Mutations at the interface between a nanobody and an AraC family regulator

An arginine stands on one of the target's helices, a positive charge beside a surface of leucines and aromatic rings. The target is an AraC family transcriptional regulator from an unclassified Pseudoxanthomonas, possibly a single domain of it. All structures and effects on binding described here were computed, not measured.

Target sequence: MTTSLALVPRTSLLPYFLTPETAPAQQAAVAGLAPWQANSVVRMMLSQLAARISTTALARECGLSRGHFSRAFKQTFGLPPHSWRHVQRIALAKTMLAEDRHALTDIAAQCGFSDQAHFTRAFKADTGTTPLAWRRQAMTATLSVNAKDVRTAMPSSYA

Starting nanobody: QVQLQESGGGLVQPGGSLRLSCAASGDIFGVFLVGWYRQAPGHQRELVAVKFVGGPPQYTESVKGRFTISRDNARKMVYLQMNSLKPEDTAVYYCNALAWSLGGGTASLDDYWGQGTQVTVSS

This is the structural model for those sequences.
Amino acid sequence: MTTSLALVPRTSLLPYFLTPETAPAQQAAVAGLAPWQANSVVRMMLSQLAARISTTALARECGLSRGHFSRAFKQTFGLPPHSWRHVQRIALAKTMLAEDRHALTDIAAQCGFSDQAHFTRAFKADTGTTPLAWRRQAMTATLSVNAKDVRTAMPSSYA
Amino acid sequence: QVQLQESGGGLVQPGGSLRLSCAASGDIFGVFLVGWYRQAPGHQRELVAVKFVGGPPQYTESVKGRFTISRDNARKMVYLQMNSLKPEDTAVYYCNALAWSLGGGTASLDDYWGQGTQVTVSS
Repeated sequence: MTTSLALVPRTSLLPYFLTPETAPAQQAAVAGLAPWQANSVVRMMLSQLAARISTTALARECGLSRGHFSRAFKQTFGLPPHSWRHVQRIALAKTMLAEDRHALTDIAAQCGFSDQAHFTRAFKADTGTTPLAWRRQAMTATLSVNAKDVRTAMPSSYA
Repeated sequence: QVQLQESGGGLVQPGGSLRLSCAASGDIFGVFLVGWYRQAPGHQRELVAVKFVGGPPQYTESVKGRFTISRDNARKMVYLQMNSLKPEDTAVYYCNALAWSLGGGTASLDDYWGQGTQVTVSS
């Protein structure tokens, strides 16, 4: 039985309203993050996508040890913190690529990649296509939709 | 930029139900989470419910089992179903979204708030 996880990253930003409901957190072994903890750490991680943020700093924000935080984060979000953050970087890149006004070097920098070559490799590894090819495909789909809703965390206007 | 508008508040008896709606409009892309907050007179605004991209919804302890956050992707709507309402649920309820803004060529992460809708639970 194939799930949507193979086609769309579990925490993809682009299809916020297209993301399937997650499986319930494992309730008997590890509690997830409390709502205030999850809210704070997500805001911290996303406000500084290009910055280095240690797992220790994220844990401190939640009042947890590093190990406890990592387990609770994974229980809540289904991915380790740095993997989850990487998914968000790729999602933001997709959004910026679809707006035909951002140079690839600028997208790489704003999404936290060391340079355009690193961005290209990481993006292709995650999506199966180069950033430029993605842009071309997104521009074609955007012309069909006639909206500022190029695939981001925004709802189904792209579908 | 994102614009949020709540609706569905009103007066209800204890034990009753209301469904709050949050309509999102404008440049709605890069939304990472939506949430509901409430503020009673003389109190600080407090988180009630939050739904993260790719995660299960989370609720503050006082509303677990009674409130449910949900969404309608086609209509770009977020809902808060409030059941078994109590007088202590009386507050102004605010919709919140955390979203990217790409204006000016630089991505920035911003909070967006609606203007609030009054919920009053009294006999």

With each chain numbered sequentially, that arginine is target R43. In the starting model it formed a salt bridge with binder D111 and a hydrogen bond with binder N96. The binder's CDR3 also reached target L49 and L92, while CDR2 lay against target P35 and F77. Every mutation below was made in the binder, on the running best.

1. Variant G30I/F32V behaved in prediction as a greatly improved binder and became the running best. In CDR1, G30 had made no stable contact, whereas isoleucine rested on target L92 and T95. The smaller V32 kept the contact with target L46. The pose shifted, and the backbone of binder G105 gained a hydrogen bond to target H102. Added nonpolar burial may have helped, but neither mutation was tested alone.

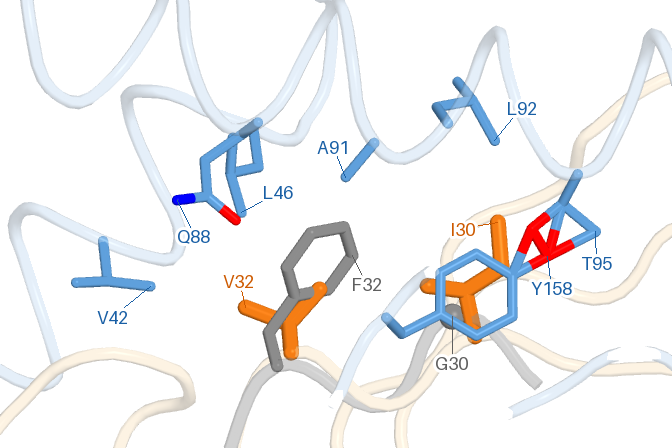
G30I and F32V near target L46, L92 and T95, with old side chains gray, new ones orange and target residues blue. In every panel, a dashed line is a polar contact in that particular model; some don't hold up in repeat predictions, and the text doesn't count them.

2. The L33T/F52D/G103L variant showed sharply reduced predicted binding and was discarded. F52 in CDR2 had lain against target A38, N39, V42 and F77, while binder L33 and G103 only grazed the target. Placing a carboxylate on that largely nonpolar patch was plausibly costly, but the variant could not be positioned reliably and the cause remained open.

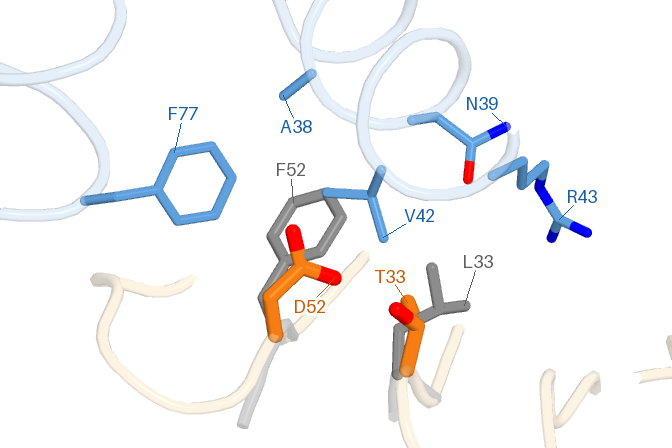
F52D and L33T laid onto the earlier pose, near target A38, N39, V42, R43 and F77.

3. Incorporating W100S was predicted to reduce affinity severely, so tryptophan stayed. In CDR3 its indole had covered target L49 and L92. Serine merely brushed target Q110, and the binder adopted a different pose. This single mutation suggested that a broad hydrophobic side chain anchored the loop on those leucines.

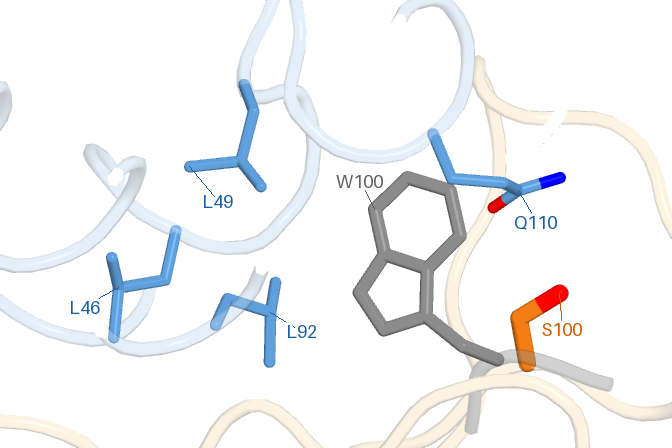
W100S with target L46, L49, L92 and Q110.

4. W100V/L102E probably impaired binding heavily, by the model's account, and was dropped. Valine offered much less surface than the indole, and glutamate put a negative charge where leucine had met target T95, M96 and the acidic E99. Either could have been harmful, and no dependable pose emerged to distinguish them.

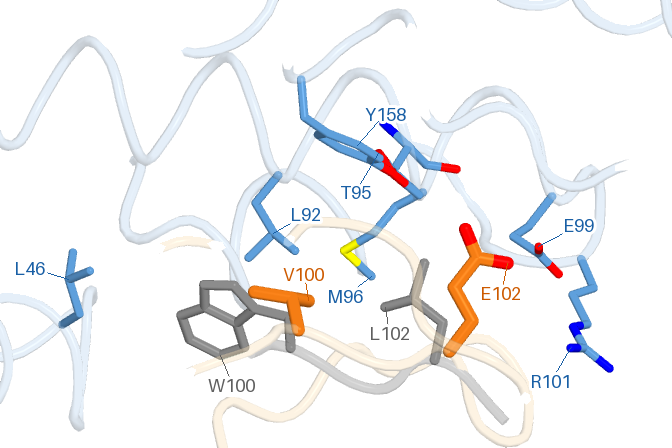
W100V and L102E laid onto the earlier pose, near target L46, L92, T95, M96 and E99.

5. Variant F52L/G103A/T106R was modelled as a badly compromised binder and was set aside. Leucine kept target F77 but lost A38, N39 and V42. In CDR3, A103 found no stable partner, and R106 remained as peripheral as threonine had been. Binder V50 gained target P35 as the pose shifted. Thinner CDR2 packing may have mattered, though the CDR3 mutations could also have been responsible.

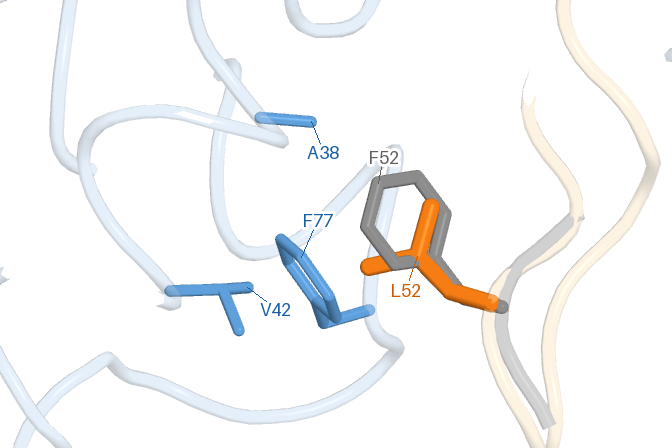
F52L with target A38, V42 and F77, the old binder laid onto the new pose.

6. The F29Y/I30R/T106H variant showed improved predicted binding and became the running best. In CDR1, Y29 settled against target E99, where phenylalanine had only skimmed target Y158. R30 gave up isoleucine's packing on target L92 and T95 for glancing contacts, and H106 stayed marginal. The backbone of binder G105 gained a hydrogen bond to target Q110. The benefit could not be assigned, but position 30 evidently did not require isoleucine.

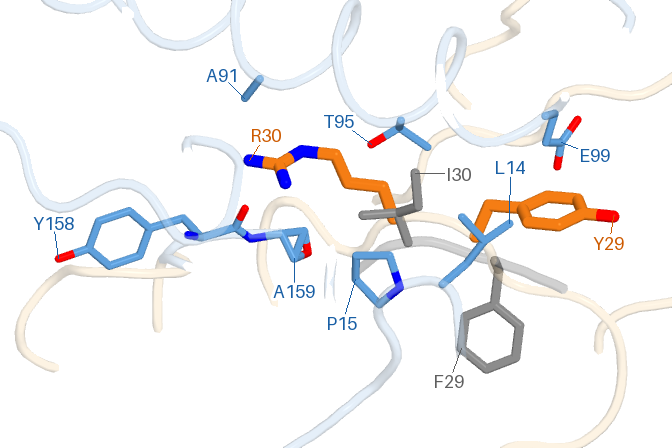
I30R and F29Y near target P15, T95, E99 and Y158, the old binder laid onto the new pose.

7. Incorporating Q58L was expected to boost affinity, and it was carried forward. This CDR2 position already rested on target P35, and leucine additionally reached target T76. A proline ring and a threonine methyl group offer nonpolar surface, which presumably suited leucine better than an amide.

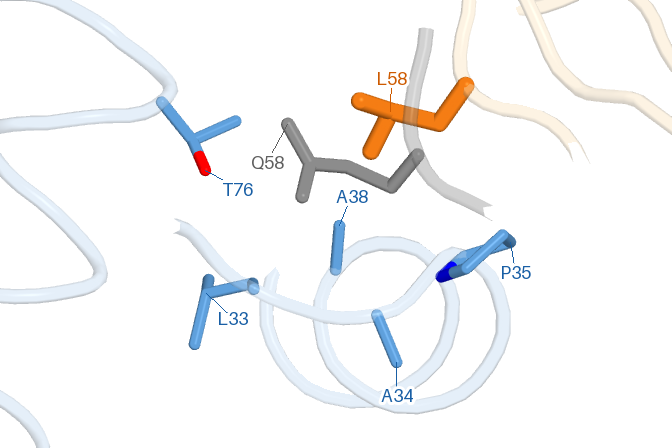
Q58L with target A34, P35, A38 and T76.

8. Y29R probably made no difference to computed binding, and tyrosine was retained. In the running best, Y29 no longer had a stable partner, and arginine only brushed target P15 and T95. Binder V31 gained contacts with target Y16, while binder V32 left target L46 and binder L102 left target E99. These changes may have offset one another.

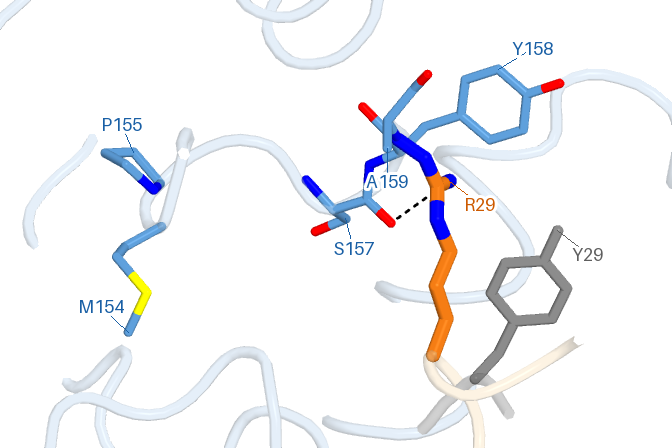
Y29R near target M154, P155, S157, Y158 and A159.

9. Variant L109I behaved in the model as a binder equivalent to the running best and was not adopted. In CDR3, isoleucine kept target L46 and added R43 and S47. However, binder G105 lost its hydrogen bonds to target H102 and Q110, and binder R30 approached the like charge of target R101. Better local packing was apparently cancelled elsewhere.

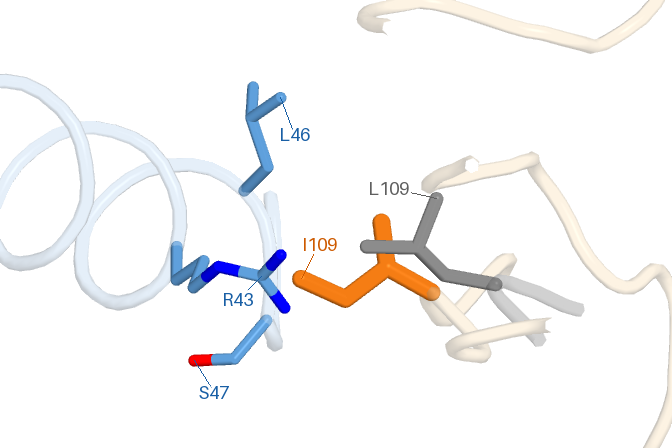
L109I with target R43, L46 and S47.

10. The V53T/L109F variant showed reduced predicted binding and was rejected. Position 53 in CDR2 had no stable contact before or after. F109 lay on target L46 and S47, but binder L102 lost target M96, G105 lost its hydrogen bond to target Q110, and A107 lost target L92. The larger ring may have displaced CDR3, although V53T could not be excluded.

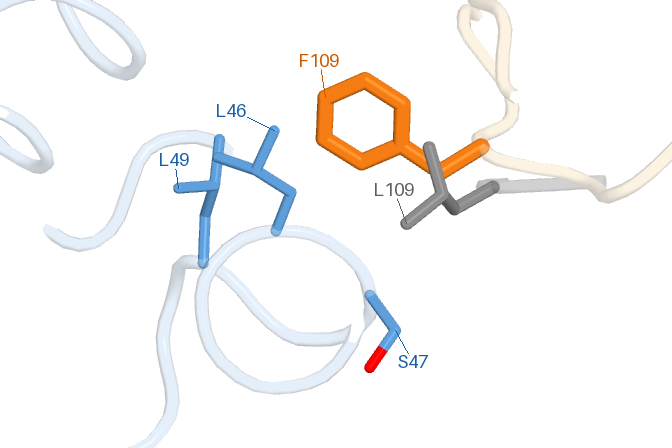
L109F with target L46, S47 and L49.

11. Incorporating L98P was predicted to leave affinity about the same, and leucine stayed. L98 in CDR3 had leaned on target R43. Proline made no stable contact, and the binder took a different pose. The contacts did not explain why so large a rearrangement was neutral.

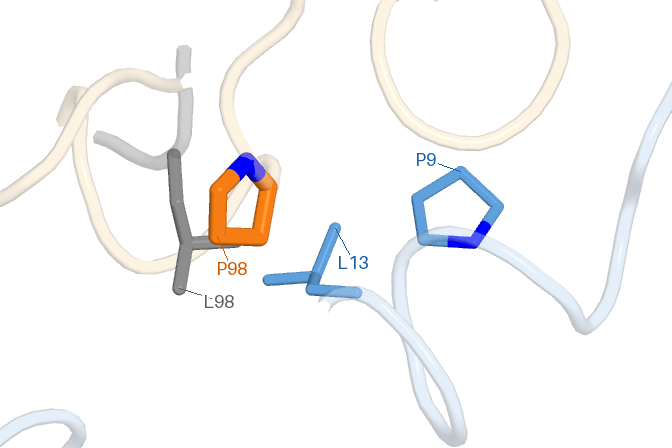
L98P near target P9 and L13, the old binder laid onto the new pose.

12. Y29R/R30G/L33P probably impaired binding, according to the prediction, and was not kept. R29 met target T95 and formed a salt bridge with target E99, G30 remained marginal, and binder P33 rested on target L46. Since Y29R alone had been neutral, suspicion fell on the glycine and proline, either of which could alter the backbone preferences of CDR1.

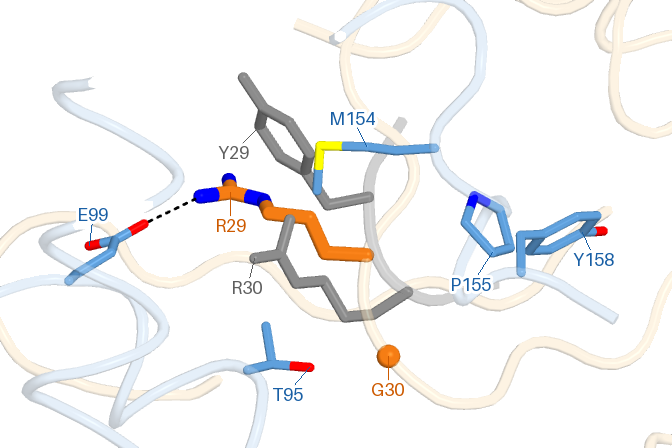
Y29R and R30G near target T95, E99 and Y158.

13. Variant G55Y/H106T was modelled as an improved binder and became the running best. In CDR2, G55 had lacked any stable contact. Tyrosine lay against target F77 and hydrogen bonded to its backbone and to target W84, so both its ring and its polar character appeared useful. Restoring T106 removed a hydrogen bond that histidine had by then formed with target Q110. Tyrosine was the likelier source of the gain, though it was not isolated.

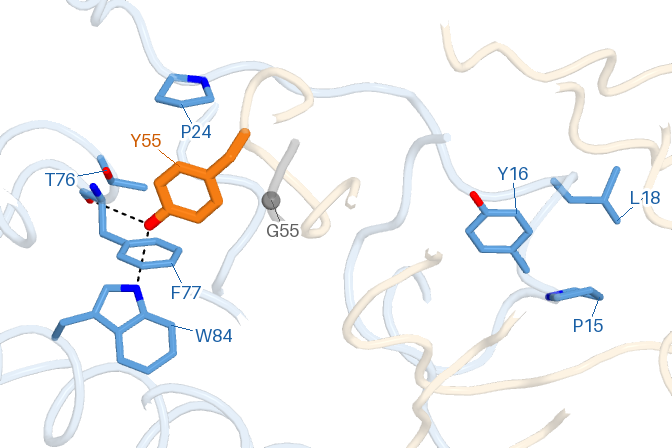
G55Y with target Y16, T76, F77 and W84.

14. The D111N variant showed essentially unchanged predicted binding, and aspartate was kept. The salt bridge from this CDR3 position to target R43 became a hydrogen bond, with small contact changes elsewhere. A neutral acceptor seemed sufficient for the arginine.

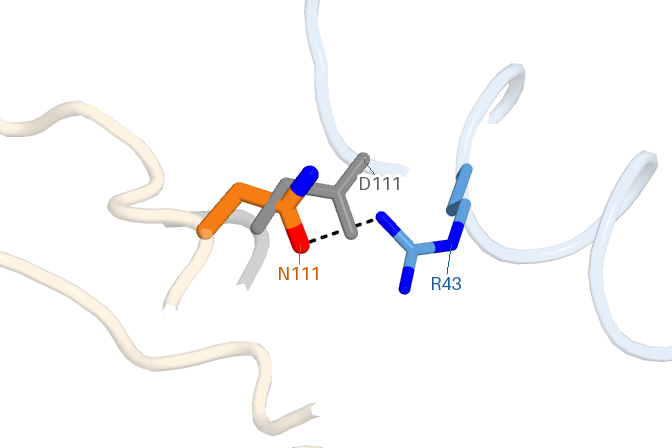
D111N with target R43.

15. Incorporating Y29F/V31I was expected to reduce affinity, so neither mutation was kept. In the running best, Y29 now lay on target L13, L14 and P15, whereas phenylalanine met P15 and L18. I31 contacted target Y16 just as valine had. Losing the hydroxyl or adding bulk may have unsettled CDR1, but the contacts offered no clear cause.

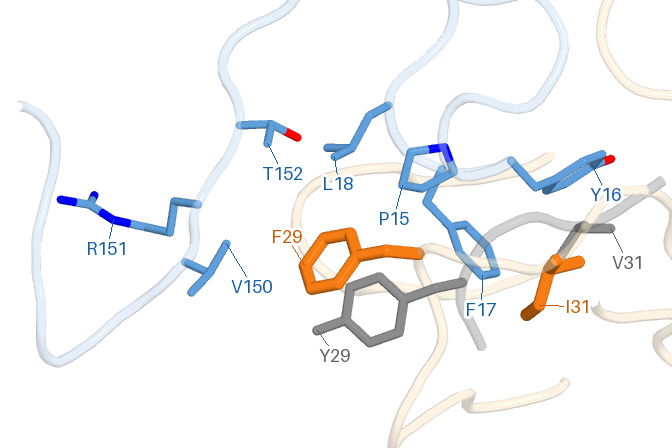
Y29F and V31I near target P15, Y16, F17 and L18.

16. D27M probably made no difference to modelled binding and was not adopted. Aspartate and methionine both rested on target P15. This CDR1 position appeared fairly indifferent to charge, as might be expected at the rim of an interface.

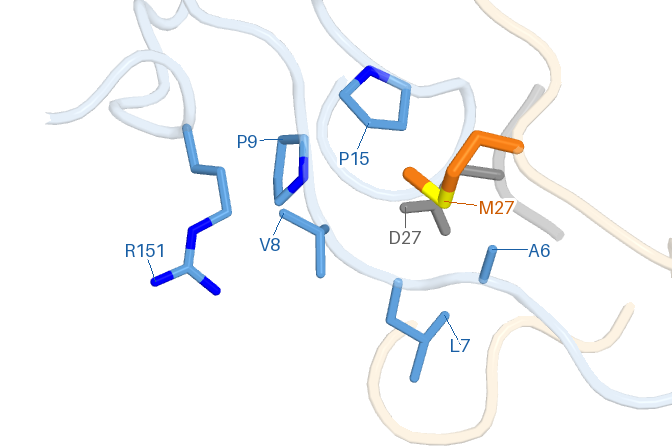
D27M near target V8, P9 and P15.

17. Variant V34M/F52T/L58V behaved in prediction as a binder equivalent to the running best, which stayed unchanged. Binder M34 lost target Y16, T52 kept only target F77, and V58 met target A34 and P35. Binder Y55 traded its hydrogen bonds for packing on target W84, while binder L33 moved onto target V42 and R43, perhaps compensating. In this setting, position 52 did not need an aromatic ring.

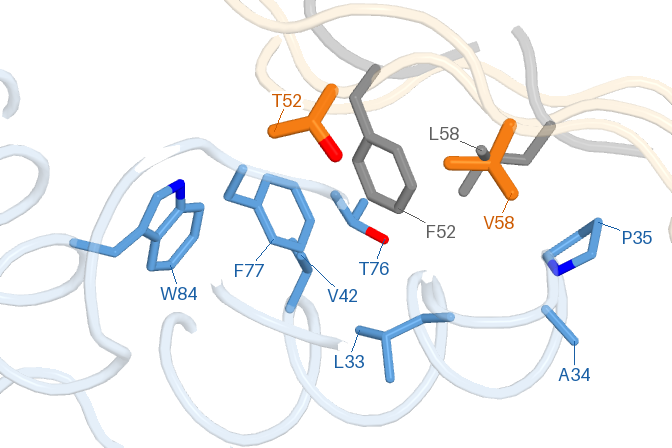
L58V and F52T near target A34, P35, V42, F77 and W84.

18. The L33Q/Y59V/W100K variant showed greatly reduced predicted binding and was discarded. Q33 in CDR1 gained a hydrogen bond to target N39, and position 59 in CDR2 stayed peripheral. Lysine abandoned the indole's site on target L46, L49 and L92 for target L13, and binder V32 and L102 also lost contacts. Given the result for W100S, losing tryptophan was the likeliest cause.

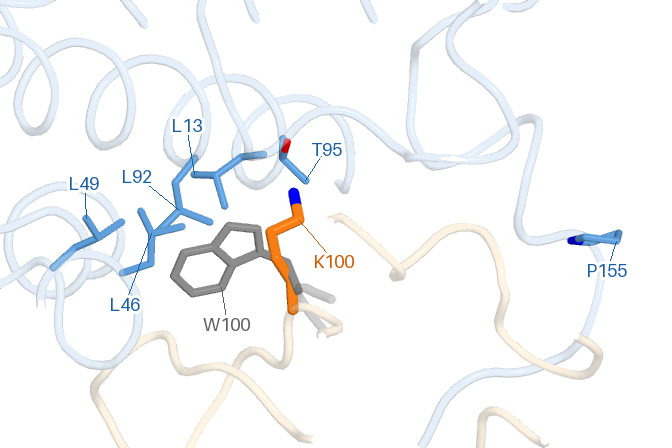
W100K with target L13, L46, L49 and L92.

The best design overall was candidate 13, which carried F29Y, G30R, F32V, G55Y and Q58L. It was predicted to bind far better than the starting nanobody, with a confidently modelled interface.

Final nanobody: QVQLQESGGGLVQPGGSLRLSCAASGDIYRVVLVGWYRQAPGHQRELVAVKFVGYPPLYTESVKGRFTISRDNARKMVYLQMNSLKPEDTAVYYCNALAWSLGGGTASLDDYWGQGTQVTVSS

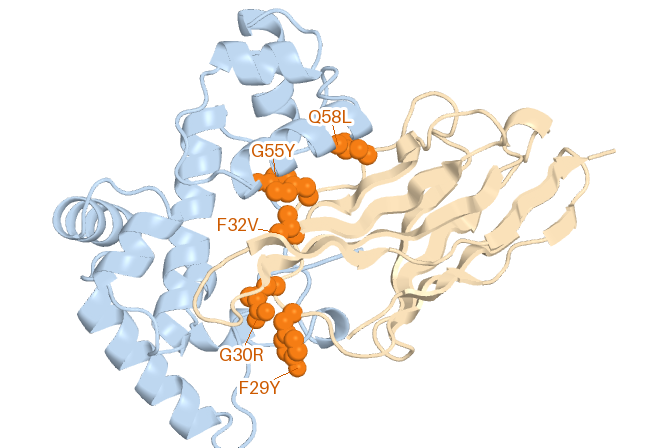
The whole final complex, with the target pale blue, the binder pale orange and side chains that differ from the start as orange spheres.

The predictions favored, above all, tryptophan at binder position 100 over target L46, L49 and L92, supported by aliphatic side chains at binder positions 32, 102 and 109. In CDR2 they favored leucine at 58 against target P35 and, less certainly, tyrosine at 55 beside target F77 and W84. Binder F52 covered the adjoining patch, though threonine was tolerated alongside other mutations. Target R43 accepted either aspartate or asparagine at binder position 111. In the final model, binder Y29, V31, V34 and framework residues including R71 and V78 held the target stretch from L13 to F17, while the CDR3 backbone bonded to target H102 and Q110.

The clearest thing to avoid was a small or charged replacement for binder W100. Acidic residues at binder positions 52 and 102, phenylalanine at 109, and glycine at 30 with proline at 33 were also suspect, but appeared only in combinations. New contacts, even a salt bridge, did not by themselves ensure better predicted binding.